Reading an antibody interface on a transcription initiation protein, one substitution at a time

Target, a transcription initiation protein from Microbacteriaceae (possibly one domain of it): MTHYLISFPSEAMVLSEEDFAIVVDTSHDVVREMRDAGVLVFAGGIDEGTPPVRVGADNAVSTGTYPQTVGLTGGFTVIDVATREEAVQWAARVAAGCRCTQELRAFHPDDLSRP

Starting antibody, heavy-chain variable domain then light-chain variable domain: VH: EVQLVQSGAEVKKPGASVKVSCKASGYTFTSYNMYWVRQAPGQGLEWIGEINPKKGGTNFNEKFKSRATLTVDTSTSTAYLELSSLRSEDTAVYYCARGLYLDYWGQGTLVTVSS VL: DIQMTQSPSSLSASVGDRVTITCKASQNILKYVAWFQQKPGKAPKGLIRSATTLESGVPSRFSGSGSGTDFTLTISSLQPEDFATYYCQQLFSPPYTFGQGTKVEIK

Computed backbone of the complex, before any changes:
Amino acid sequence: MTHYLISFPSEAMVLSEEDFAIVVDTSHDVVREMRDAGVLVFAGGIDEGTPPVRVGADNAVSTGTYPQTVGLTGGFTVIDVATREEAVQWAARVAAGCRCTQELRAFHPDDLSRP
Amino acid sequence: EVQLVQSGAEVKKPGASVKVSCKASGYTFTSYNMYWVRQAPGQGLEWIGEINPKKGGTNFNEKFKSRATLTVDTSTSTAYLELSSLRSEDTAVYYCARGLYLDYWGQGTLVTVSS
Amino acid sequence: DIQMTQSPSSLSASVGDRVTITCKASQNILKYVAWFQQKPGKAPKGLIRSATTLESGVPSRFSGSGSGTDFTLTISSLQPEDFATYYCQQLFSPPYTFGQGTKVEIK
């Protein structure tokens, strides 16, 4: 079993405002489908109204991101599935529910990240 | 009152192109995607494609993707369907409709393709 | 592409009859089906969204049911103005395909 990250940046979702409200509903129904299938670990959107900060080991807080993550926005879904093929199939259903193409990344196995 | 008013009937020869207009009024044009549907004489409804009028993003039925172009002019609240390389099978009434649920429809534009 | 298969393709009925039209999706589309009515020479008119929700102004004799792959439109007591062709449409994933239609004719 491997955790996979399914994600899209906010700019990839090219819907009108009214159609976006409908897609929020369809994407939530796909998330419920994943939960009911027992594969859902987490799903959520980045709160873009809360600016990102960098936090140092001494609790120092500075504004902004690393340059490489300035576009780390949009929606994120983490699933736990047996194969990459299964992960691709779930990513395709998320893409249908969100009306936008999803990026798929695998996590390394880590026993500490499992309940 | 929401209205979608389409351009008049067209007669075309095989190989030509046609451009059908759809002028919207009574709502915020950029808040809804515009959808295009056609109906051949005596036949059912066929989804052609959609356009996001704010950002210009499109989706097409693969059947039409190589020959169809969807555009908008937000300054006139007008959507356009252009279909090229016309065949006799393209003889149909072409409709525009507003939003994912197609809640308002244009009156239809008959395009006749004959030699 | 998701295929939508309606049955029957046509039916004859009398005023007051209960009419049932079915639509089957080629894959799970959750609740995301709409139903339309079309009279000759007119644009289609929406009846039902999200499988069960009546559009504004649609008489309560129309109802929708189903989820997943199997959906039904029911007219509980057919009226003279209900003789028309009816279409389902899936709204889960583009292309948003229609069923082939069901013509309801006077007997």

The site on the target is mostly helical, with a loop at V14, L15 and S16 and another loop residue, R99. It is strongly charged. E17, E18, D19, D25, D29 and E33 are acidic, while R93 and R99 are basic. Between them lie small or greasy residues such as I22, V23, V30, A92 and A96.

In the starting model, the heavy chain covers the stretch from V14 to I22. Heavy-chain S31 and N33 hydrogen-bond around S16, and L100 and Y101 pack on I22. Heavy-chain E50 sits close to D19, an acid beside an acid. The light chain covers T26 to V30 and the stretch from R93 to R99, with K31 pairing with D29, F92 packing on V30, R93 and A96, and Y96 holding R99.

Every structure and every change in binding described here is a model's prediction, not a laboratory observation. Numbering runs sequentially along each chain. Each mutant is compared with the baseline, the best design so far.

1. Q: What does a long, charged side chain do in the third heavy-chain loop? The substitution is G to R at position 99 of the heavy chain, where the glycine only grazes target D19. A: Computed binding goes down. The model doesn't settle on a reliable placement for the mutant, so its new contacts can't be read. A likely reason is bulk, since arginine needs room that glycine did not. The baseline stays as it was.

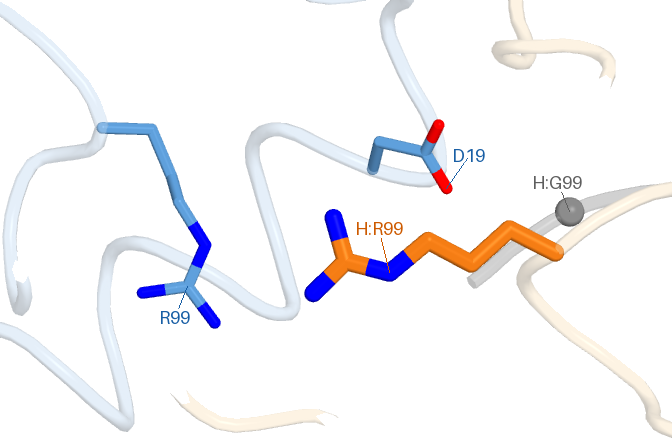
Heavy-chain G to R at position 99, laid onto the earlier pose near target D19 and R99, with the old side chain in gray, the new one in orange and the target in blue. Throughout, dashed lines are the polar contacts of just the one model drawn; the text goes by what most predictions agree on, which may be fewer bonds.

2. Q: Does the hydroxyl on heavy-chain Y35 matter? The substitution is Y to F at position 35, which removes that one polar group. The tyrosine makes only slight contact with D19. A: Computed binding goes up, and this mutant becomes the new baseline. F35 now lightly touches R99 instead. Elsewhere, light-chain K31 loses its salt bridge with D29, but heavy-chain E50 is no longer crowded against D19. Relief of that like-charge clash may be what outweighs the lost pairing.

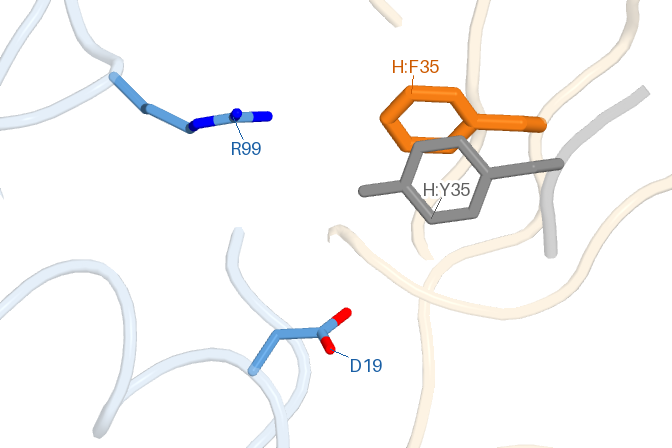
Heavy-chain Y to F at position 35, with target D19 and R99.

3. Q: How much does one carbon count at the first light-chain loop? The substitution is L to V at position 30 of the light chain, where the leucine packs against D29. A: Down goes computed binding, and by a large margin. No dependable pose emerges, so the valine's own contacts are unknown. The shorter side chain probably fills the space beside D29 less well, though that alone hardly accounts for so large a drop. The baseline is unchanged.

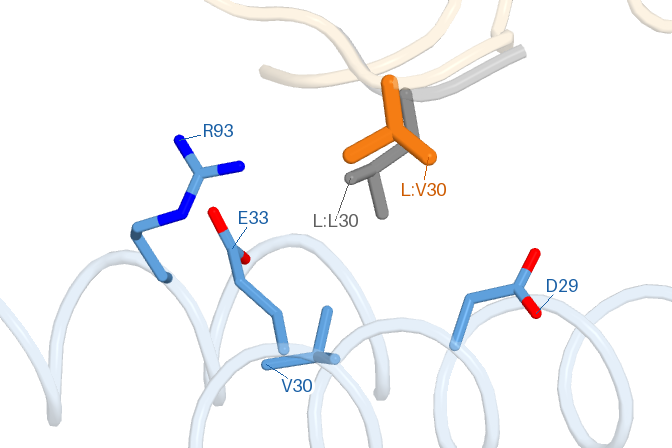
Light-chain L to V at position 30, laid onto the earlier pose near target D29, V30, E33 and R93.

4. Q: Can an arginine stand in for an aromatic residue next to R99? The substitution is Y to R at position 96 of the light chain. The tyrosine both hydrogen-bonds to R99 and packs on it. A: Computed binding goes down sharply, and the model offers no trustworthy arrangement for the mutant. Charge is the likely culprit, because the substitution sets a positive side chain against a positive target residue. The tyrosine stays in the baseline.

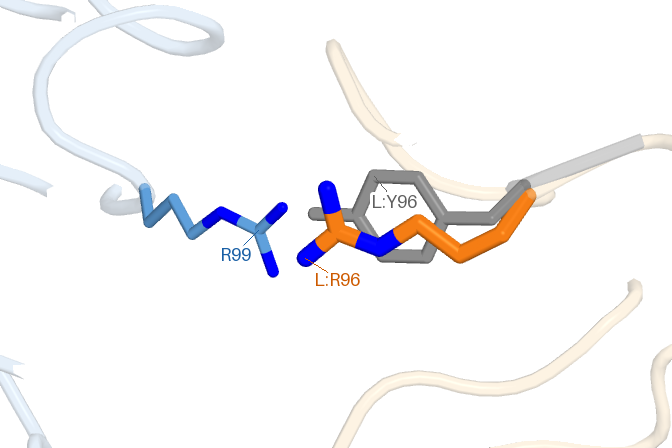
Light-chain Y to R at position 96, laid onto the earlier pose near target R99.

5. Q: What if the greasy tip of the third heavy-chain loop becomes acidic? The substitution is L to E at position 100 of the heavy chain. The leucine packs on D19, I22 and R99, and its backbone hydrogen-bonds to D19. A: There is a large fall in computed binding, again without a pose firm enough to interpret. The glutamate could in principle attract R99, but it also brings a negative charge towards D19, which may cost more. The baseline keeps its leucine.

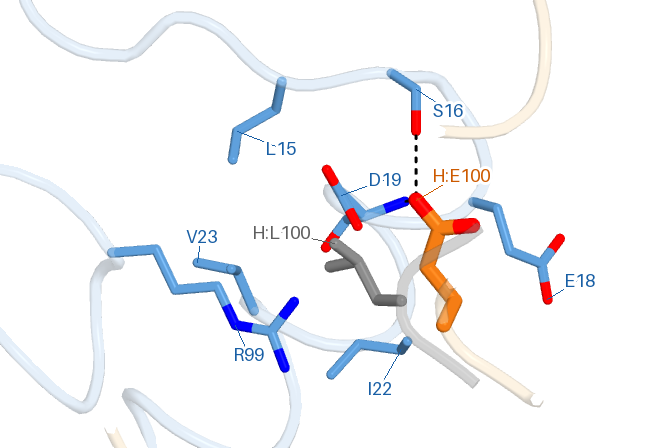
Heavy-chain L to E at position 100, among target L15, S16, E18, D19, I22, V23 and R99.

6. Q: Is there space for an aromatic ring at light-chain position 28? The substitution is N to F. In the baseline, the backbone of N28 hydrogen-bonds to R93. A: Computed binding goes down steeply, and the mutant's position on the target is too uncertain to describe. A ring is much larger than asparagine's side chain, so crowding is a reasonable guess. The substitution is not carried forward.

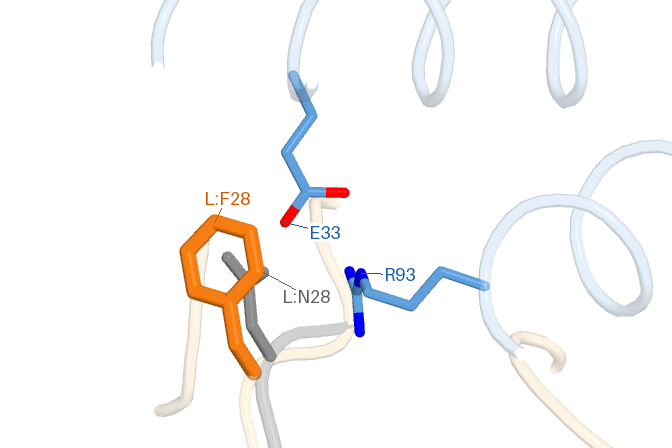
Light-chain N to F at position 28, laid onto the earlier pose near target E33 and R93.

7. Q: Will histidine do the work of lysine near D29? The substitution is K to H at position 31 of the light chain. Since the second mutant, K31 has touched D29 only lightly. A: Computed binding goes down. H31 also touches D29 only lightly, so the difference shows up in its neighbours. Light-chain Y32 gains packing on A96 but loses its hydrogen bond to D29, L30 no longer packs on D29, and N28 loses its backbone bond to R93. Histidine is shorter and usually less positively charged than lysine, which may suit this acidic patch less well. The lysine remains.

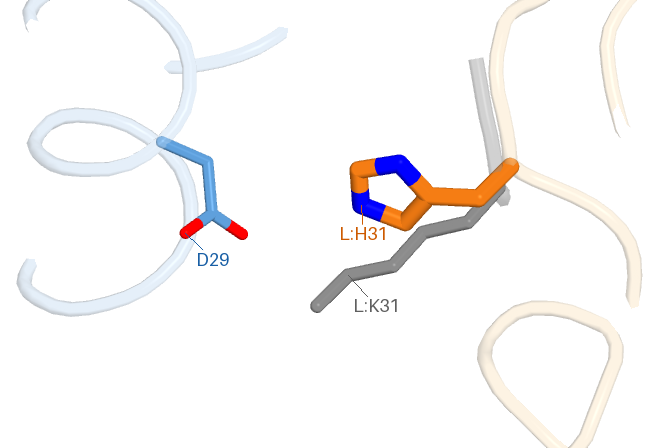
Light-chain K to H at position 31, with the old binder laid onto the new pose near target D29.

8. Q: What can a ring add at light-chain position 94? The substitution is P to F, at a spot where the proline has no steady contact with the target. A: Computed binding goes up, and F94 joins the baseline. The phenylalanine packs on R99, although the backbone hydrogen bond from light-chain L91 to R99 disappears. Flat aromatic rings often sit well against arginine, and that new contact probably more than repays the lost bond.

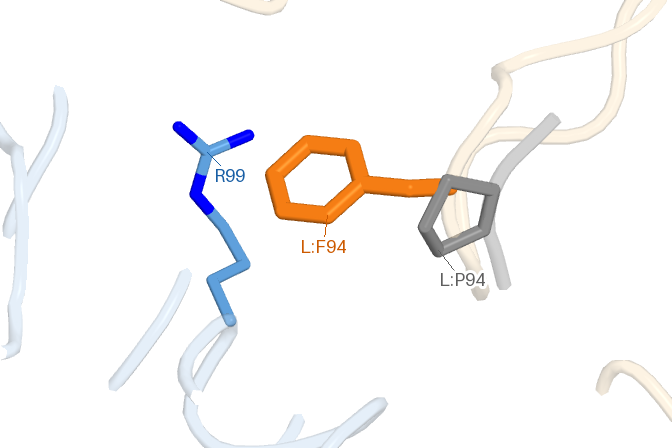
Light-chain P to F at position 94, with target R99.

9. Q: Does a single methyl group matter at the edge of the first heavy-chain loop? The substitution is T to S at position 30 of the heavy chain, where the threonine makes only passing contact with S16. A: Computed binding stays about level, so the baseline is kept. The serine meets S16 just as lightly. Both side chains are small and carry a hydroxyl, so little changes at a place that contributes little.

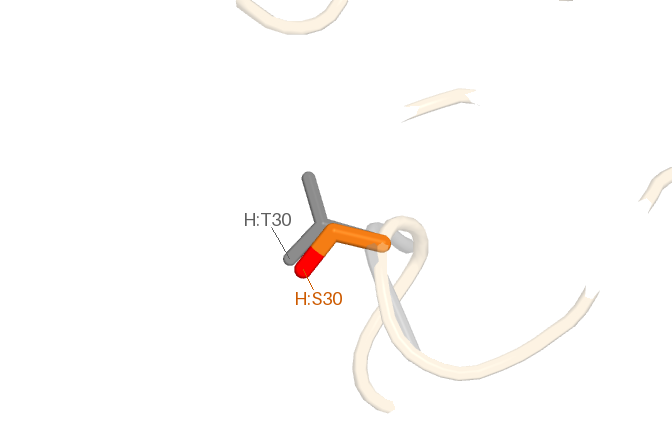
Heavy-chain T to S at position 30, with no target residue close enough to be drawn.

10. Q: Would a ring with a hydroxyl fare differently from a plain one at light-chain position 28? The substitution is N to Y, and N28 still offers its backbone hydrogen bond to R93. A: Computed binding again goes down by a wide margin, with no clear pose to examine. Phenylalanine and tyrosine differ in polarity but share their bulk, so size is the simplest explanation that fits both. Asparagine stays.

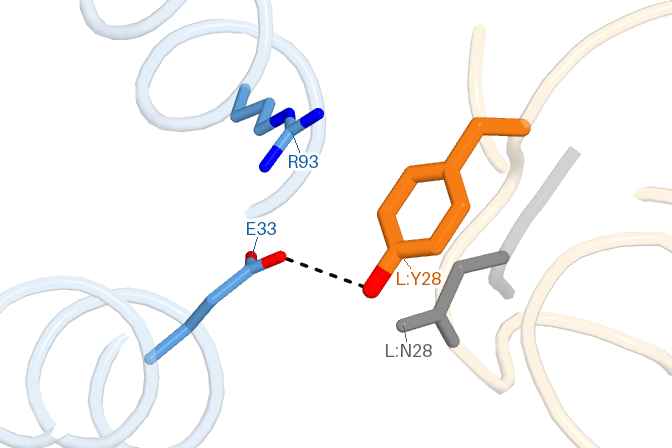
Light-chain N to Y at position 28, with target E33 and R93.

11. Q: What happens when a small residue beside the R93 helix becomes a large one? The substitution is S to Y at position 93 of the light chain, where the serine just brushes A96. A: Computed binding goes up, giving a new baseline. Y93 hydrogen-bonds to R93 and packs on A96. Tyrosine offers both a ring and a polar group, which probably suits a surface where an arginine lies near a small alanine.

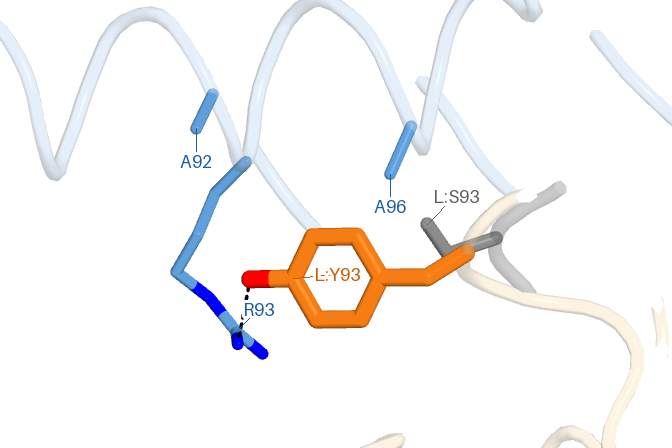
Light-chain S to Y at position 93, with target A92, R93 and A96.

12. Q: Can a flexible greasy side chain replace a flat one at the centre of the light-chain contact? The substitution is F to M at position 92 of the light chain. The phenylalanine packs on V30, R93 and A96. A: Computed binding drops heavily. M92 still reaches those three residues, and G97 as well, but only faintly. Losing the broad face of the ring is the probable cause. F92 stays in the baseline.

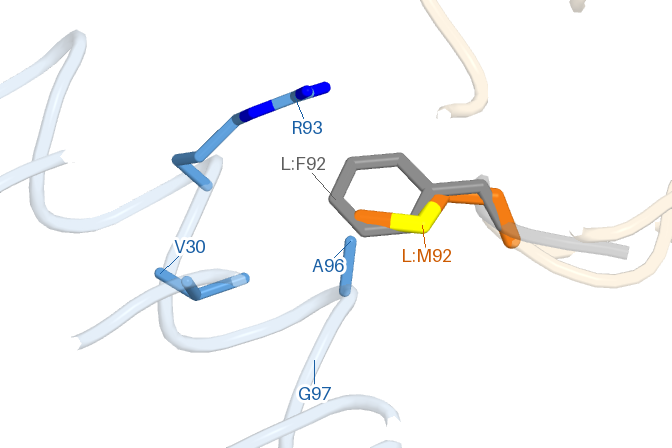
Light-chain F to M at position 92, with target V30, R93, A96 and G97.

13. Q: Is a small side chain welcome at heavy-chain position 57? The substitution is G to S, where the glycine comes only just within reach of V14. A: Computed binding goes down, even though S57 now packs on V14. Far from the substitution, light-chain F94 loses its packing on R99. The gain at V14 may come with a slight shift of the whole antibody, but the contacts can't prove it. The glycine is retained.

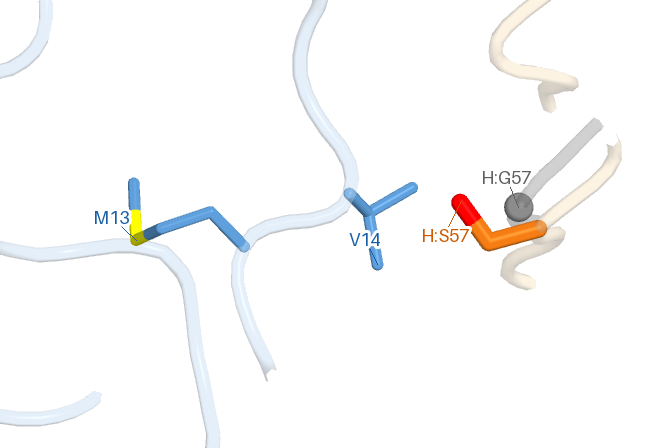
Heavy-chain G to S at position 57, with target M13 and V14.

14. Q: Does more grease help beside the acidic start of the first helix? The substitution is S to L at position 31 of the heavy chain. The serine pairs backbone to backbone with E18. A: Computed binding goes down. On paper the mutant looks richer, since L31 keeps the E18 pairing, adds a backbone hydrogen bond to S16 and packs on E17. The contacts therefore don't explain the result, though a greasy side chain beside charged E17 may be a poor match. Serine stays.

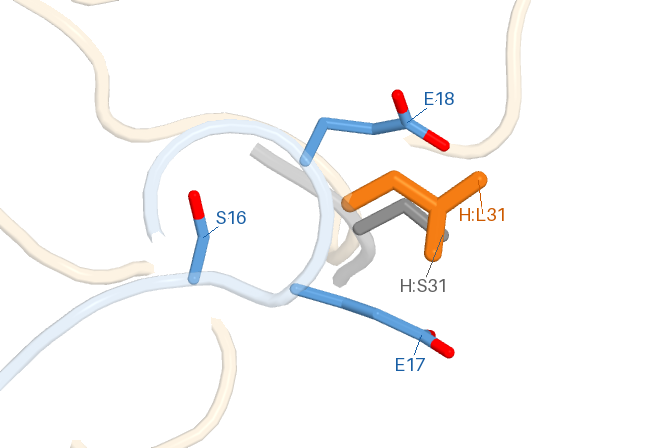
Heavy-chain S to L at position 31, with target S16, E17 and E18.

15. Q: If serine is one way to fill heavy-chain position 57, what about a full ring? The substitution is G to F, starting from the same glycine and its faint touch on V14. A: Computed binding goes down here too. F57 packs on V14, and the side chain of heavy-chain N52 moves its hydrogen bond from the backbone of L15 to that of V14. Light-chain F94 once more loses R99. As with serine, local contact seems to be bought at the expense of the far side. The baseline holds.

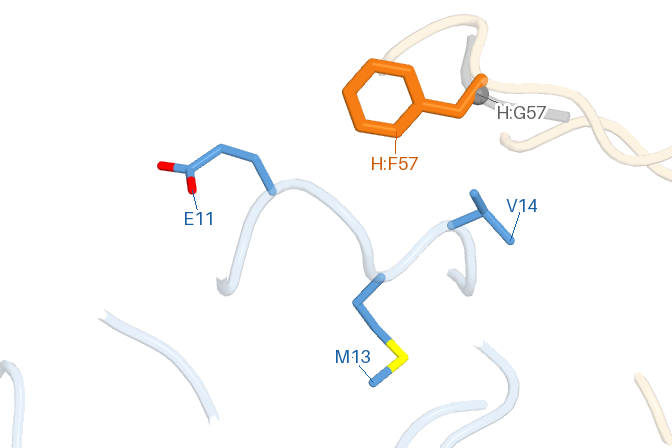
Heavy-chain G to F at position 57, with target E11, M13 and V14.

16. Q: Can packing replace a hydrogen bond at heavy-chain position 52? The substitution is N to M, and the side chain of N52 hydrogen-bonds to the backbone of L15. A: Computed binding is nearly unchanged, so the asparagine is kept. M52 gives up that bond and packs on V14 and L15, while light-chain Y32 gains a hydrogen bond to the backbone of D25. Greasy contact with greasy neighbours seems to make up for the lost polar one.

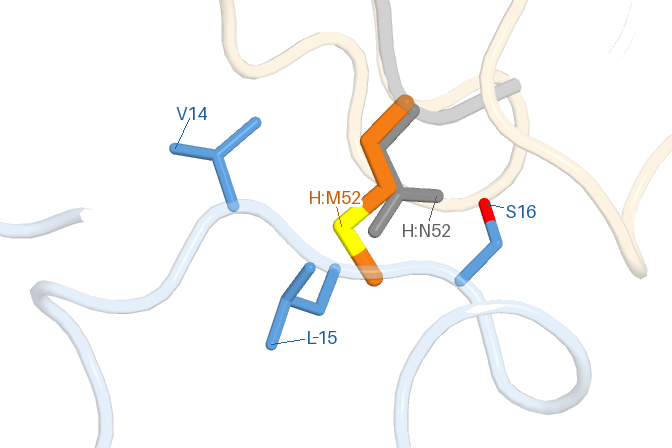
Heavy-chain N to M at position 52, with target V14, L15 and S16.

The best design overall carries three substitutions: heavy-chain Y to F at 35, light-chain P to F at 94 and light-chain S to Y at 93. Its computed binding is far above that of the starting antibody. In its model, heavy-chain E50 forms a salt bridge with R99, having begun beside D19.

Final design, heavy chain then light chain: VH: EVQLVQSGAEVKKPGASVKVSCKASGYTFTSYNMFWVRQAPGQGLEWIGEINPKKGGTNFNEKFKSRATLTVDTSTSTAYLELSSLRSEDTAVYYCARGLYLDYWGQGTLVTVSS VL: DIQMTQSPSSLSASVGDRVTITCKASQNILKYVAWFQQKPGKAPKGLIRSATTLESGVPSRFSGSGSGTDFTLTISSLQPEDFATYYCQQLFYFPYTFGQGTKVEIK

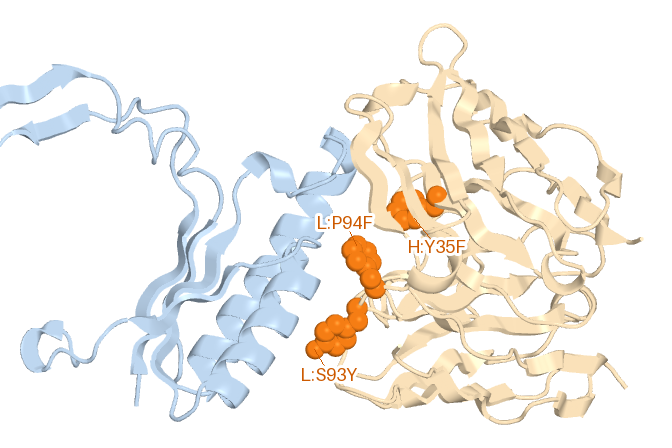
The whole final complex, with the target in pale blue, the binder in pale orange and the substituted side chains as orange spheres.

What does this target want from a binder? The predictions favor aromatic side chains from the light chain around R93, A96 and R99. Position 92 needs its phenylalanine, 93 gains from tyrosine, 94 gains from phenylalanine, and 96 is best left as tyrosine rather than given a positive charge.

Around D29, they favor leucine at light-chain position 30 and lysine at 31. Position 28 should keep its asparagine, as both large rings tried there fare badly.

On the heavy chain, position 100 calls for a greasy residue against I22, not an acid near D19. Phenylalanine is preferred to tyrosine at 35, and serine to leucine at 31, for reasons that remain less certain. Glycine is the safer choice at 57, where two different side chains gain V14 but lose ground overall, and at 99, where only arginine was tried. Positions 30 and 52 tolerate the changes tested, so they look like poor places to seek large gains.

The broader lesson is to match charge and shape across the whole interface. An added contact helps, in these predictions, only when it doesn't disturb the aromatic grip on R99 or the contacts around D29.